The target site combines two demands that pull against each other. It is studded with arginine and lysine, which call for acidic partners, yet between those charges lie small apolar patches that reward close, water-excluding contact. A binder has to answer the charges without giving up the greasy contacts.

The target is an HK97 gp10 family phage protein from Hyphomicrobiales, possibly only one domain of it: MSHLKALKLTSAVPFRASVDPVQRSREKMIAALSEQKQMAEAKIAGQAFTPTHIVRKKNAEGVRVEVEAPKRVRQGWFIDGNGKVFFAIRYAGKAIEFAKDKNAIEAGELSALPKIIDTLIEAVRAGELDAQLTAAAVERGKMLRRAG

The starting binder was a 75-residue helical miniprotein: GEAEELLEEFRREFERLQRQAQPYMDLYEYASRPEGSGLSEAERRRLRLLAIELLEDAGQRFDNLDIDMEAAAEQ

Both the structures and the effects on binding described here are a prediction model's reasonable estimates; none was measured in the laboratory.

Two binder helices made the starting interface. On the first, Phe14, Gln18 and Ala21 lay against target Leu144, Met25 covered target Gly141, Lys142 and Arg145, and Glu29 formed a salt bridge with that arginine. On the second, Leu49 met target Pro21 and Val22, while Glu53, Asp57, Asp63, Asp66 and Glu70 paired with target arginines and lysines. Each variant below was compared with the incumbent, the best design up to that point.

The first variant carried three substitutions: Ala21 to Pro, Gln22 to Lys and Ile52 to Ser. In the incumbent, Ala21 touched target Leu144, Gln22 lay along target Arg145, and Ile52 sat against target Thr134. Computed binding went down sharply, and the incumbent stayed. The model could not place the new side chains reliably. Proline in mid-helix and lysine facing arginine are both plausible causes, but the shared result does not separate them.

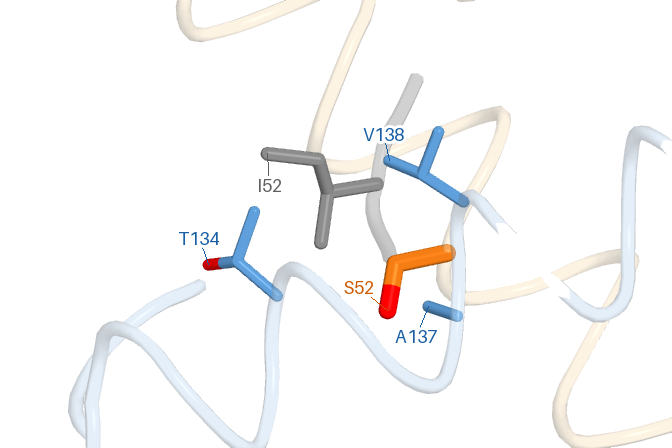
Close-up of Ile52 to Ser, laid onto the earlier design's pose, with the old side chain gray, the new one orange and target Thr134, Ala137 and Val138 blue. The close-ups each come from a single predicted structure, whose polar contacts are dashed; some don't hold up in repeat predictions, and the text doesn't count them.

The next variant changed only Tyr28 to Ile. Tyr28, on the first helix, rested against target Val138. The substitution is expected to hurt binding badly, so tyrosine was kept. No dependable placement emerged for Ile28. Since isoleucine is also apolar, the loss probably reflects the missing aromatic ring or hydroxyl rather than greasiness alone.

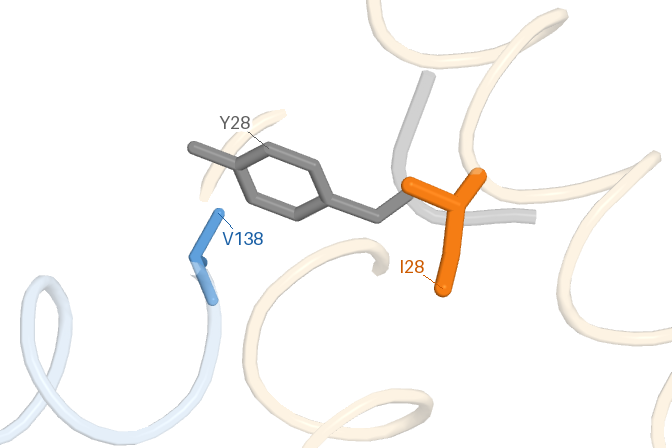
Close-up of Tyr28 to Ile, laid onto the earlier design's pose, with target Val138.

Two substitutions followed together, Gln18 to Met and Glu53 to Leu. Gln18 contacted target Leu144; Glu53 touched target Pro21 and Arg24 and held a salt bridge with the arginine. The pair is predicted to bind far worse, and was dropped. Neither new side chain was placed with confidence. Leucine cannot pair with Arg24, which may have contributed, though methionine's share is unknown.

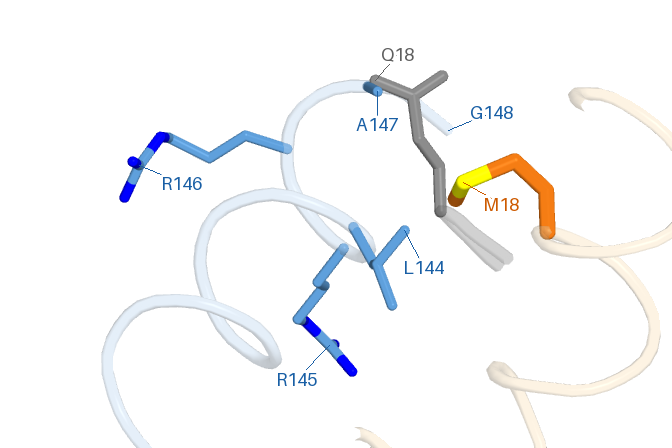
Close-up of Gln18 to Met, with target residues Leu144 to Gly148.

Ala21 to Gly and Glu56 to Ala were then tried as a pair. Ala21 touched target Leu144, while Glu56 hydrogen-bonded to target Ser25 and Tyr91 and also lay against Tyr91 and Ala137. Computed binding was essentially unchanged, and the incumbent remained in place. Gly21 only grazed Leu144, and Ala56 kept just Tyr91. Phe14 lost Leu144 and Asp66 lost its salt bridge with target Arg74, but Glu53 gained one with target Lys28, which may have offset part of the loss.

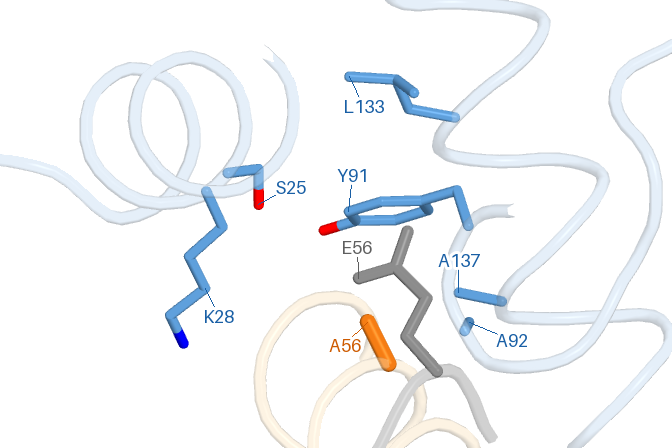
Close-up of Glu56 to Ala, with target Ser25, Lys28, Tyr91, Ala92, Leu133 and Ala137.

The following variant shortened two neighbors on the second helix: Leu55 to Val and Glu56 to Asp. Leu55 sat on target Ala137, and Glu56 had the contacts just described. The pair is predicted to impair binding, and the incumbent held. Asp56 gained salt bridges with target Lys28 and Arg140 and kept Tyr91, but Val55 merely brushed Gly141 and Leu144. The binder also shifted, and Phe62 lost target Arg140 and Leu144. That lost apolar contact may have outweighed the new charge pairs.

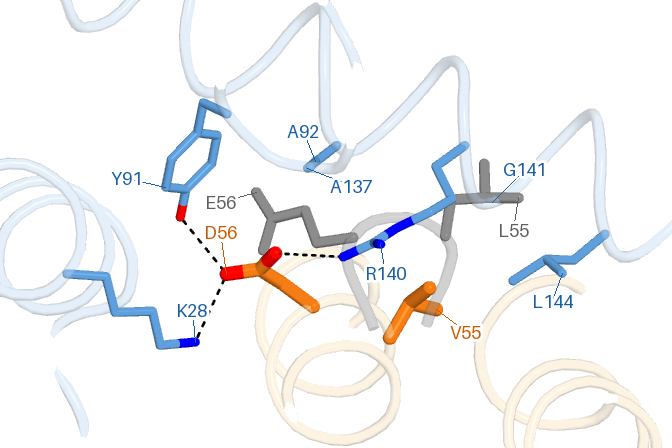
Close-up of Glu56 to Asp and Leu55 to Val, with target Lys28, Tyr91, Ala92, Ala137, Arg140, Gly141 and Leu144.

Phe62 to Tyr came next, alone. Phe62, on the second helix, covered target Arg140 and Leu144. The substitution is predicted to improve binding, and Tyr62 joined the incumbent. The new ring held both contacts and added target Met143. Tyrosine keeps the aromatic surface while bringing a polar hydroxyl, a likely advantage where an arginine borders apolar residues.

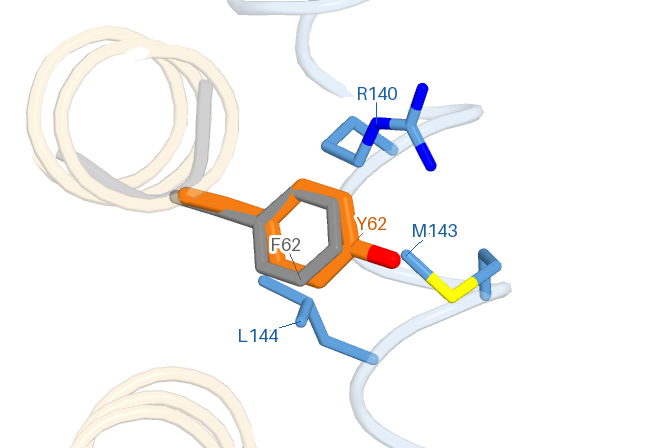
Close-up of Phe62 to Tyr, with target Arg140, Met143 and Leu144.

A double variant paired Gln22 to Glu with Asp63 to Glu. Gln22 lay along target Arg145; Asp63 formed salt bridges with target Arg74 and Arg90 and touched Gly93. Binding is expected to be helped, so both glutamates were carried forward. Glu63 kept both salt bridges and added packing against Arg90. Glu22 stayed beside Arg145, to which binder Asp26 now formed a salt bridge. More negative charge near Arg145 probably helped, although the two substitutions were not tested apart.

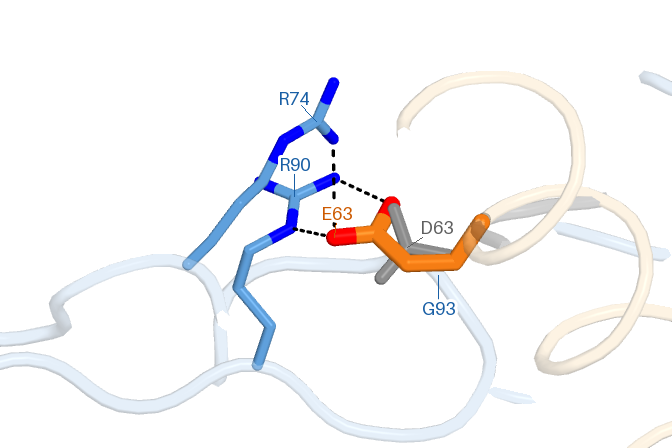
Close-up of Asp63 to Glu, with target Arg74, Arg90 and Gly93.

Ile52 to Glu and Tyr62 to Val were combined next. Ile52 still sat on target Thr134, and Tyr62 covered target Arg140 and Leu144. Computed binding fell steeply, leaving the incumbent as it was. The binder moved: Glu52 met target Pro21 instead, and Val62 reached only Met143. Gln18 gained a hydrogen bond to the backbone of target Met143, but Tyr28 lost Val138 and Leu55 lost Ala137. The lost apolar contacts plausibly explain the drop, without showing which substitution caused it.

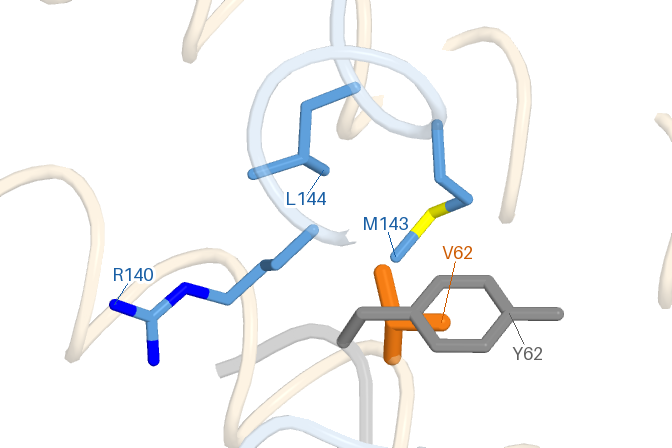
Close-up of Tyr62 to Val, with target Arg140, Met143 and Leu144.

Three first-helix acids were then neutralized at once: Glu22 to Gln, Asp26 to Asn and Glu29 to Ser. Glu22 rested against target Arg145, while Asp26 and Glu29 each formed a salt bridge with it. The variant is predicted to bind far worse, and the acids were retained. Gln22 still touched Arg145, but Asn26 and Ser29 made no lasting contact with the target. Stripping the negative charge around this arginine is the likely reason.

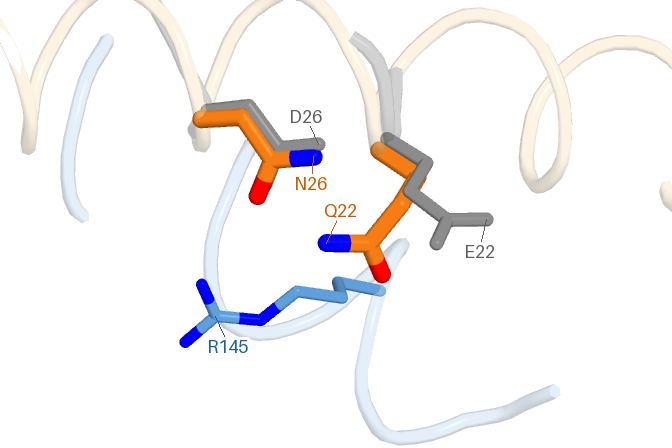
Close-up of Glu22 to Gln and Asp26 to Asn, the old binder laid onto the new pose, with target Arg145.

Ile52 to Glu was next tried by itself, replacing the side chain that lay on target Thr134. The substitution is predicted to impair binding severely, and isoleucine stayed. Glu52 had no trustworthy placement, so there are no contacts from which to explain the loss.

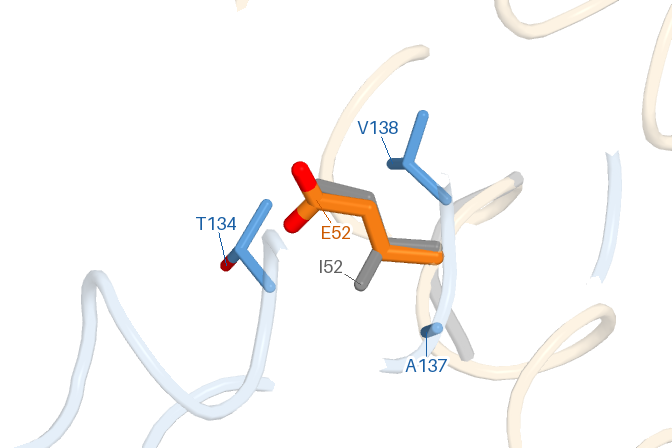
Close-up of Ile52 to Glu, laid onto the earlier design's pose, with target Thr134, Ala137 and Val138.

Another single substitution was Glu15 to His, on the first helix, where the glutamate had no lasting target contact. Computed binding hardly moved, and the incumbent was kept. His15 had no lasting contact either, which fits a position that contributes little to the interface.

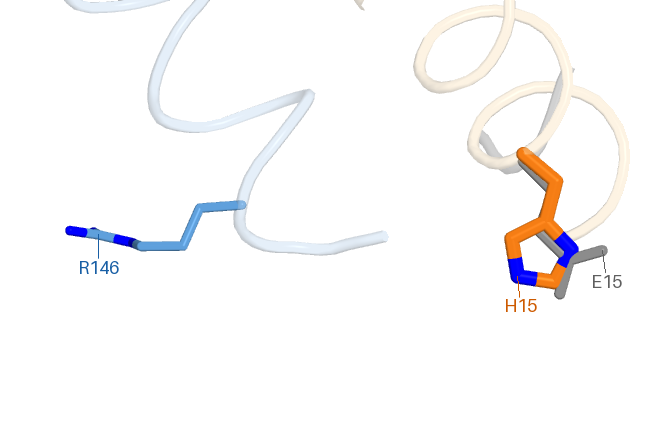
Close-up of Glu15 to His, with target Arg146.

The next triple comprised Leu17 to Ala, Glu29 to Ala and Glu56 to Arg. Leu17 made no steady target contact, Glu29 paired with target Arg145, and Glu56 bridged to target Lys28, hydrogen-bonded to Ser25 and Tyr91, and lay on Tyr91 and Ala137. Binding is expected to be hurt badly; none of the three was adopted. Their positions could not be predicted reliably. An arginine near Lys28 would repel it, a plausible but unisolated cause.

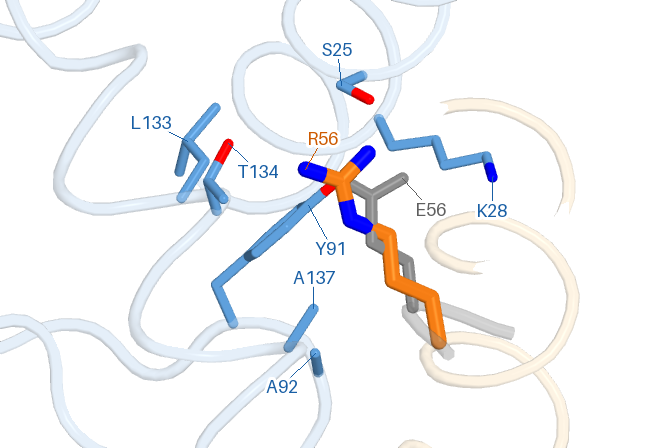
Close-up of Glu56 to Arg, laid onto the earlier design's pose, with target Ser25, Lys28, Tyr91, Ala92, Leu133, Thr134 and Ala137.

Met25 to Ile altered the first-helix residue that covered target Gly141, Lys142 and Arg145. This variant is predicted to bind worse, and methionine stayed. Ile25 kept the lysine and arginine but lost Gly141. Elsewhere, Leu55 reached target Val138 and Asp57 bridged to Arg24, while Glu56 lost its salt bridge with Lys28. Methionine's longer, more flexible side chain probably suits this surface better.

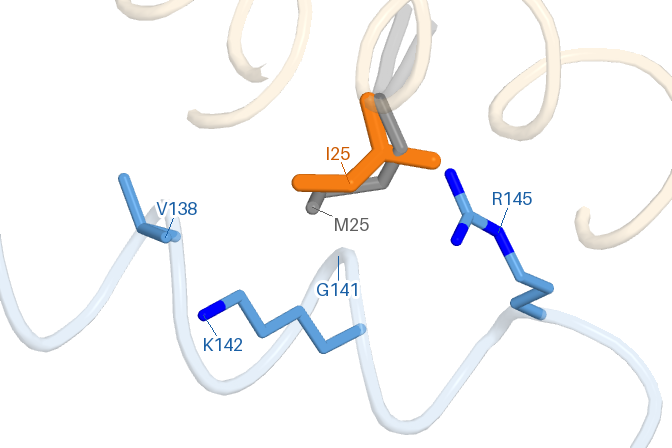
Close-up of Met25 to Ile, with target Val138, Gly141, Lys142 and Arg145.

Met25 changed again in a triple: Met25 to Pro, Gln60 to Tyr and Glu63 to Asp. Met25 had the contacts just given, Gln60 only skimmed target Ala92 and Gly93, and Glu63 bridged to target Arg74 and Arg90. Computed binding dropped by a wide margin, and the incumbent survived. None of the new side chains was confidently positioned. Proline's disruption of the helix is the simplest suspect, though the other two changes cannot be cleared.

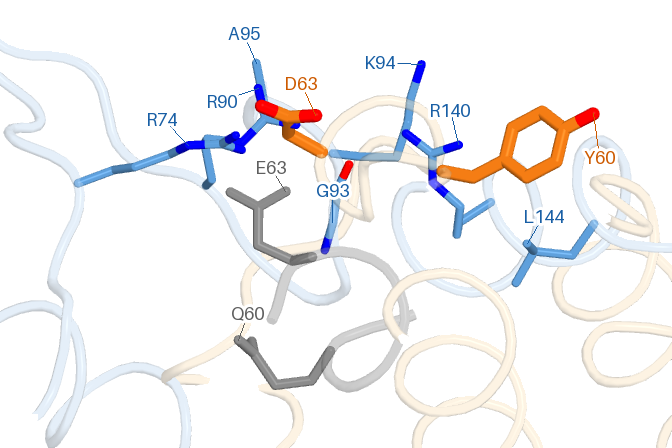
Close-up of Glu63 to Asp and Gln60 to Tyr, laid onto the earlier design's pose, with target Arg74, Arg90, Gly93, Lys94, Ala95, Arg140 and Leu144.

Ala21 to Pro then returned, alongside Glu63 to Asp. Ala21 touched target Leu144; Glu63 held its two arginine salt bridges and lay against Gly93. The pair is predicted to impair binding heavily, and was set aside. Again no reliable placement resulted. Proline within the helix is the likelier culprit, since aspartate had served at position 63 in the starting design.

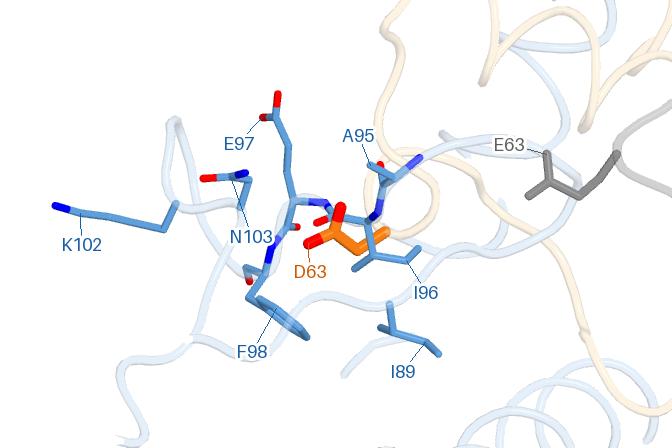
Close-up of Glu63 to Asp, laid onto the earlier design's pose, with target Ile89, Ala95 to Phe98, Lys102 and Asn103.

Glu22 to Gln was next joined by Met25 to Glu. Glu22 lay beside target Arg145, and Met25 covered Gly141, Lys142 and Arg145. Binding is predicted to be far worse, so the incumbent stood. Glu25 did form a salt bridge with Arg145, but Asp26 lost its own, Gln22 scarcely reached the arginine, and contact with Lys142 disappeared. A new charge pair apparently did not repay the lost apolar cover.

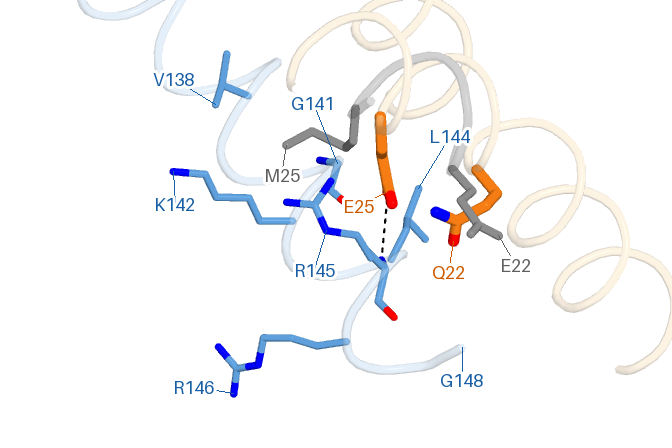
Close-up of Met25 to Glu and Glu22 to Gln, with target Val138, Gly141, Lys142, Leu144, Arg145, Arg146 and Gly148.

One more variant changed three second-helix residues: Ile52 to Glu, Glu53 to Asp and Asp66 to Ala. Ile52 sat on target Thr134, Glu53 bridged to target Arg24, and Asp66 bridged to target Arg74. Computed binding went up, and all three entered the incumbent. Glu52 now hydrogen-bonded to Thr134, Asp53 bridged to both Arg24 and Lys28, and its backbone hydrogen-bonded to Lys28; Ala66 had no steady contact. Because Glu52 alone had been so damaging, its companions must matter, perhaps through Asp53's added charge pairing.

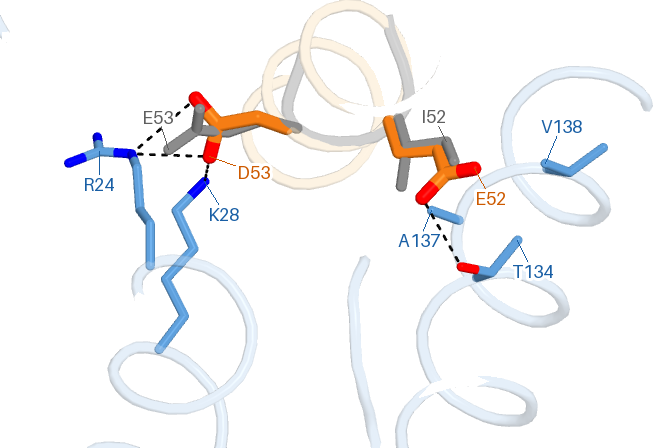
Close-up of Glu53 to Asp and Ile52 to Glu, the old binder laid onto the new pose, with target Arg24, Lys28, Thr134, Ala137 and Val138.

That incumbent was the best design overall, predicted to bind far better than the start, with a confidently modelled interface. It differs by Gln22 to Glu, Ile52 to Glu, Glu53 to Asp, Phe62 to Tyr, Asp63 to Glu and Asp66 to Ala: GEAEELLEEFRREFERLQRQAEPYMDLYEYASRPEGSGLSEAERRRLRLLAEDLLEDAGQRYENLAIDMEAAAEQ

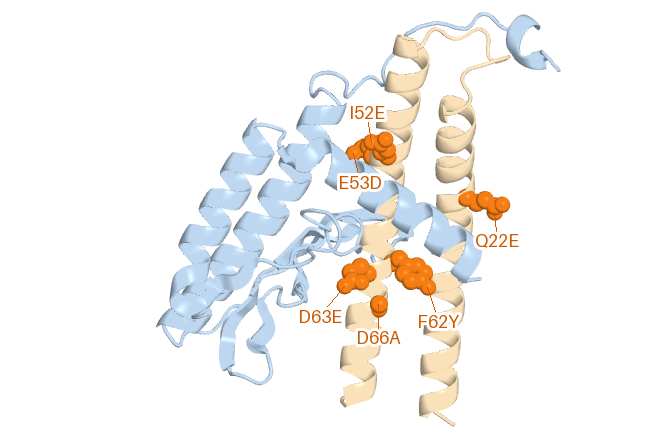
The whole final complex, target pale blue and binder pale orange, with the side chains that differ from the start as orange spheres.

The predictions favor a binder that surrounds this target's basic residues with acids while keeping a few well-fitted apolar contacts. On the first helix, position 28 wants tyrosine against target Val138, and position 25 wants methionine over Gly141, Lys142 and Arg145; isoleucine was worse at both. Acids at 26 and 29 suit Arg145. Glutamate at 22 came through in a successful pair, but it is not among the final design's confident contacts, so its role is less certain.

On the second helix, an acid at 53 suits Arg24 and Lys28, and one at 63 suits Arg74 and Arg90, with glutamate's advantage over aspartate at 63 still unisolated. Position 62 favors tyrosine, which improved on phenylalanine. Glutamate at 52 is favored only in the company of Asp53 and Ala66. Position 56 looks more forgiving, since alanine there, paired with Gly21, cost nothing overall.

What to avoid is proline within the helices, which appeared only in variants that fared far worse, and the removal of several acids around Arg145 at once. Basic side chains facing the target's own arginines and lysines are also poor bets, though they were tried only in combination. Position 15, away from the interface, appears free to vary.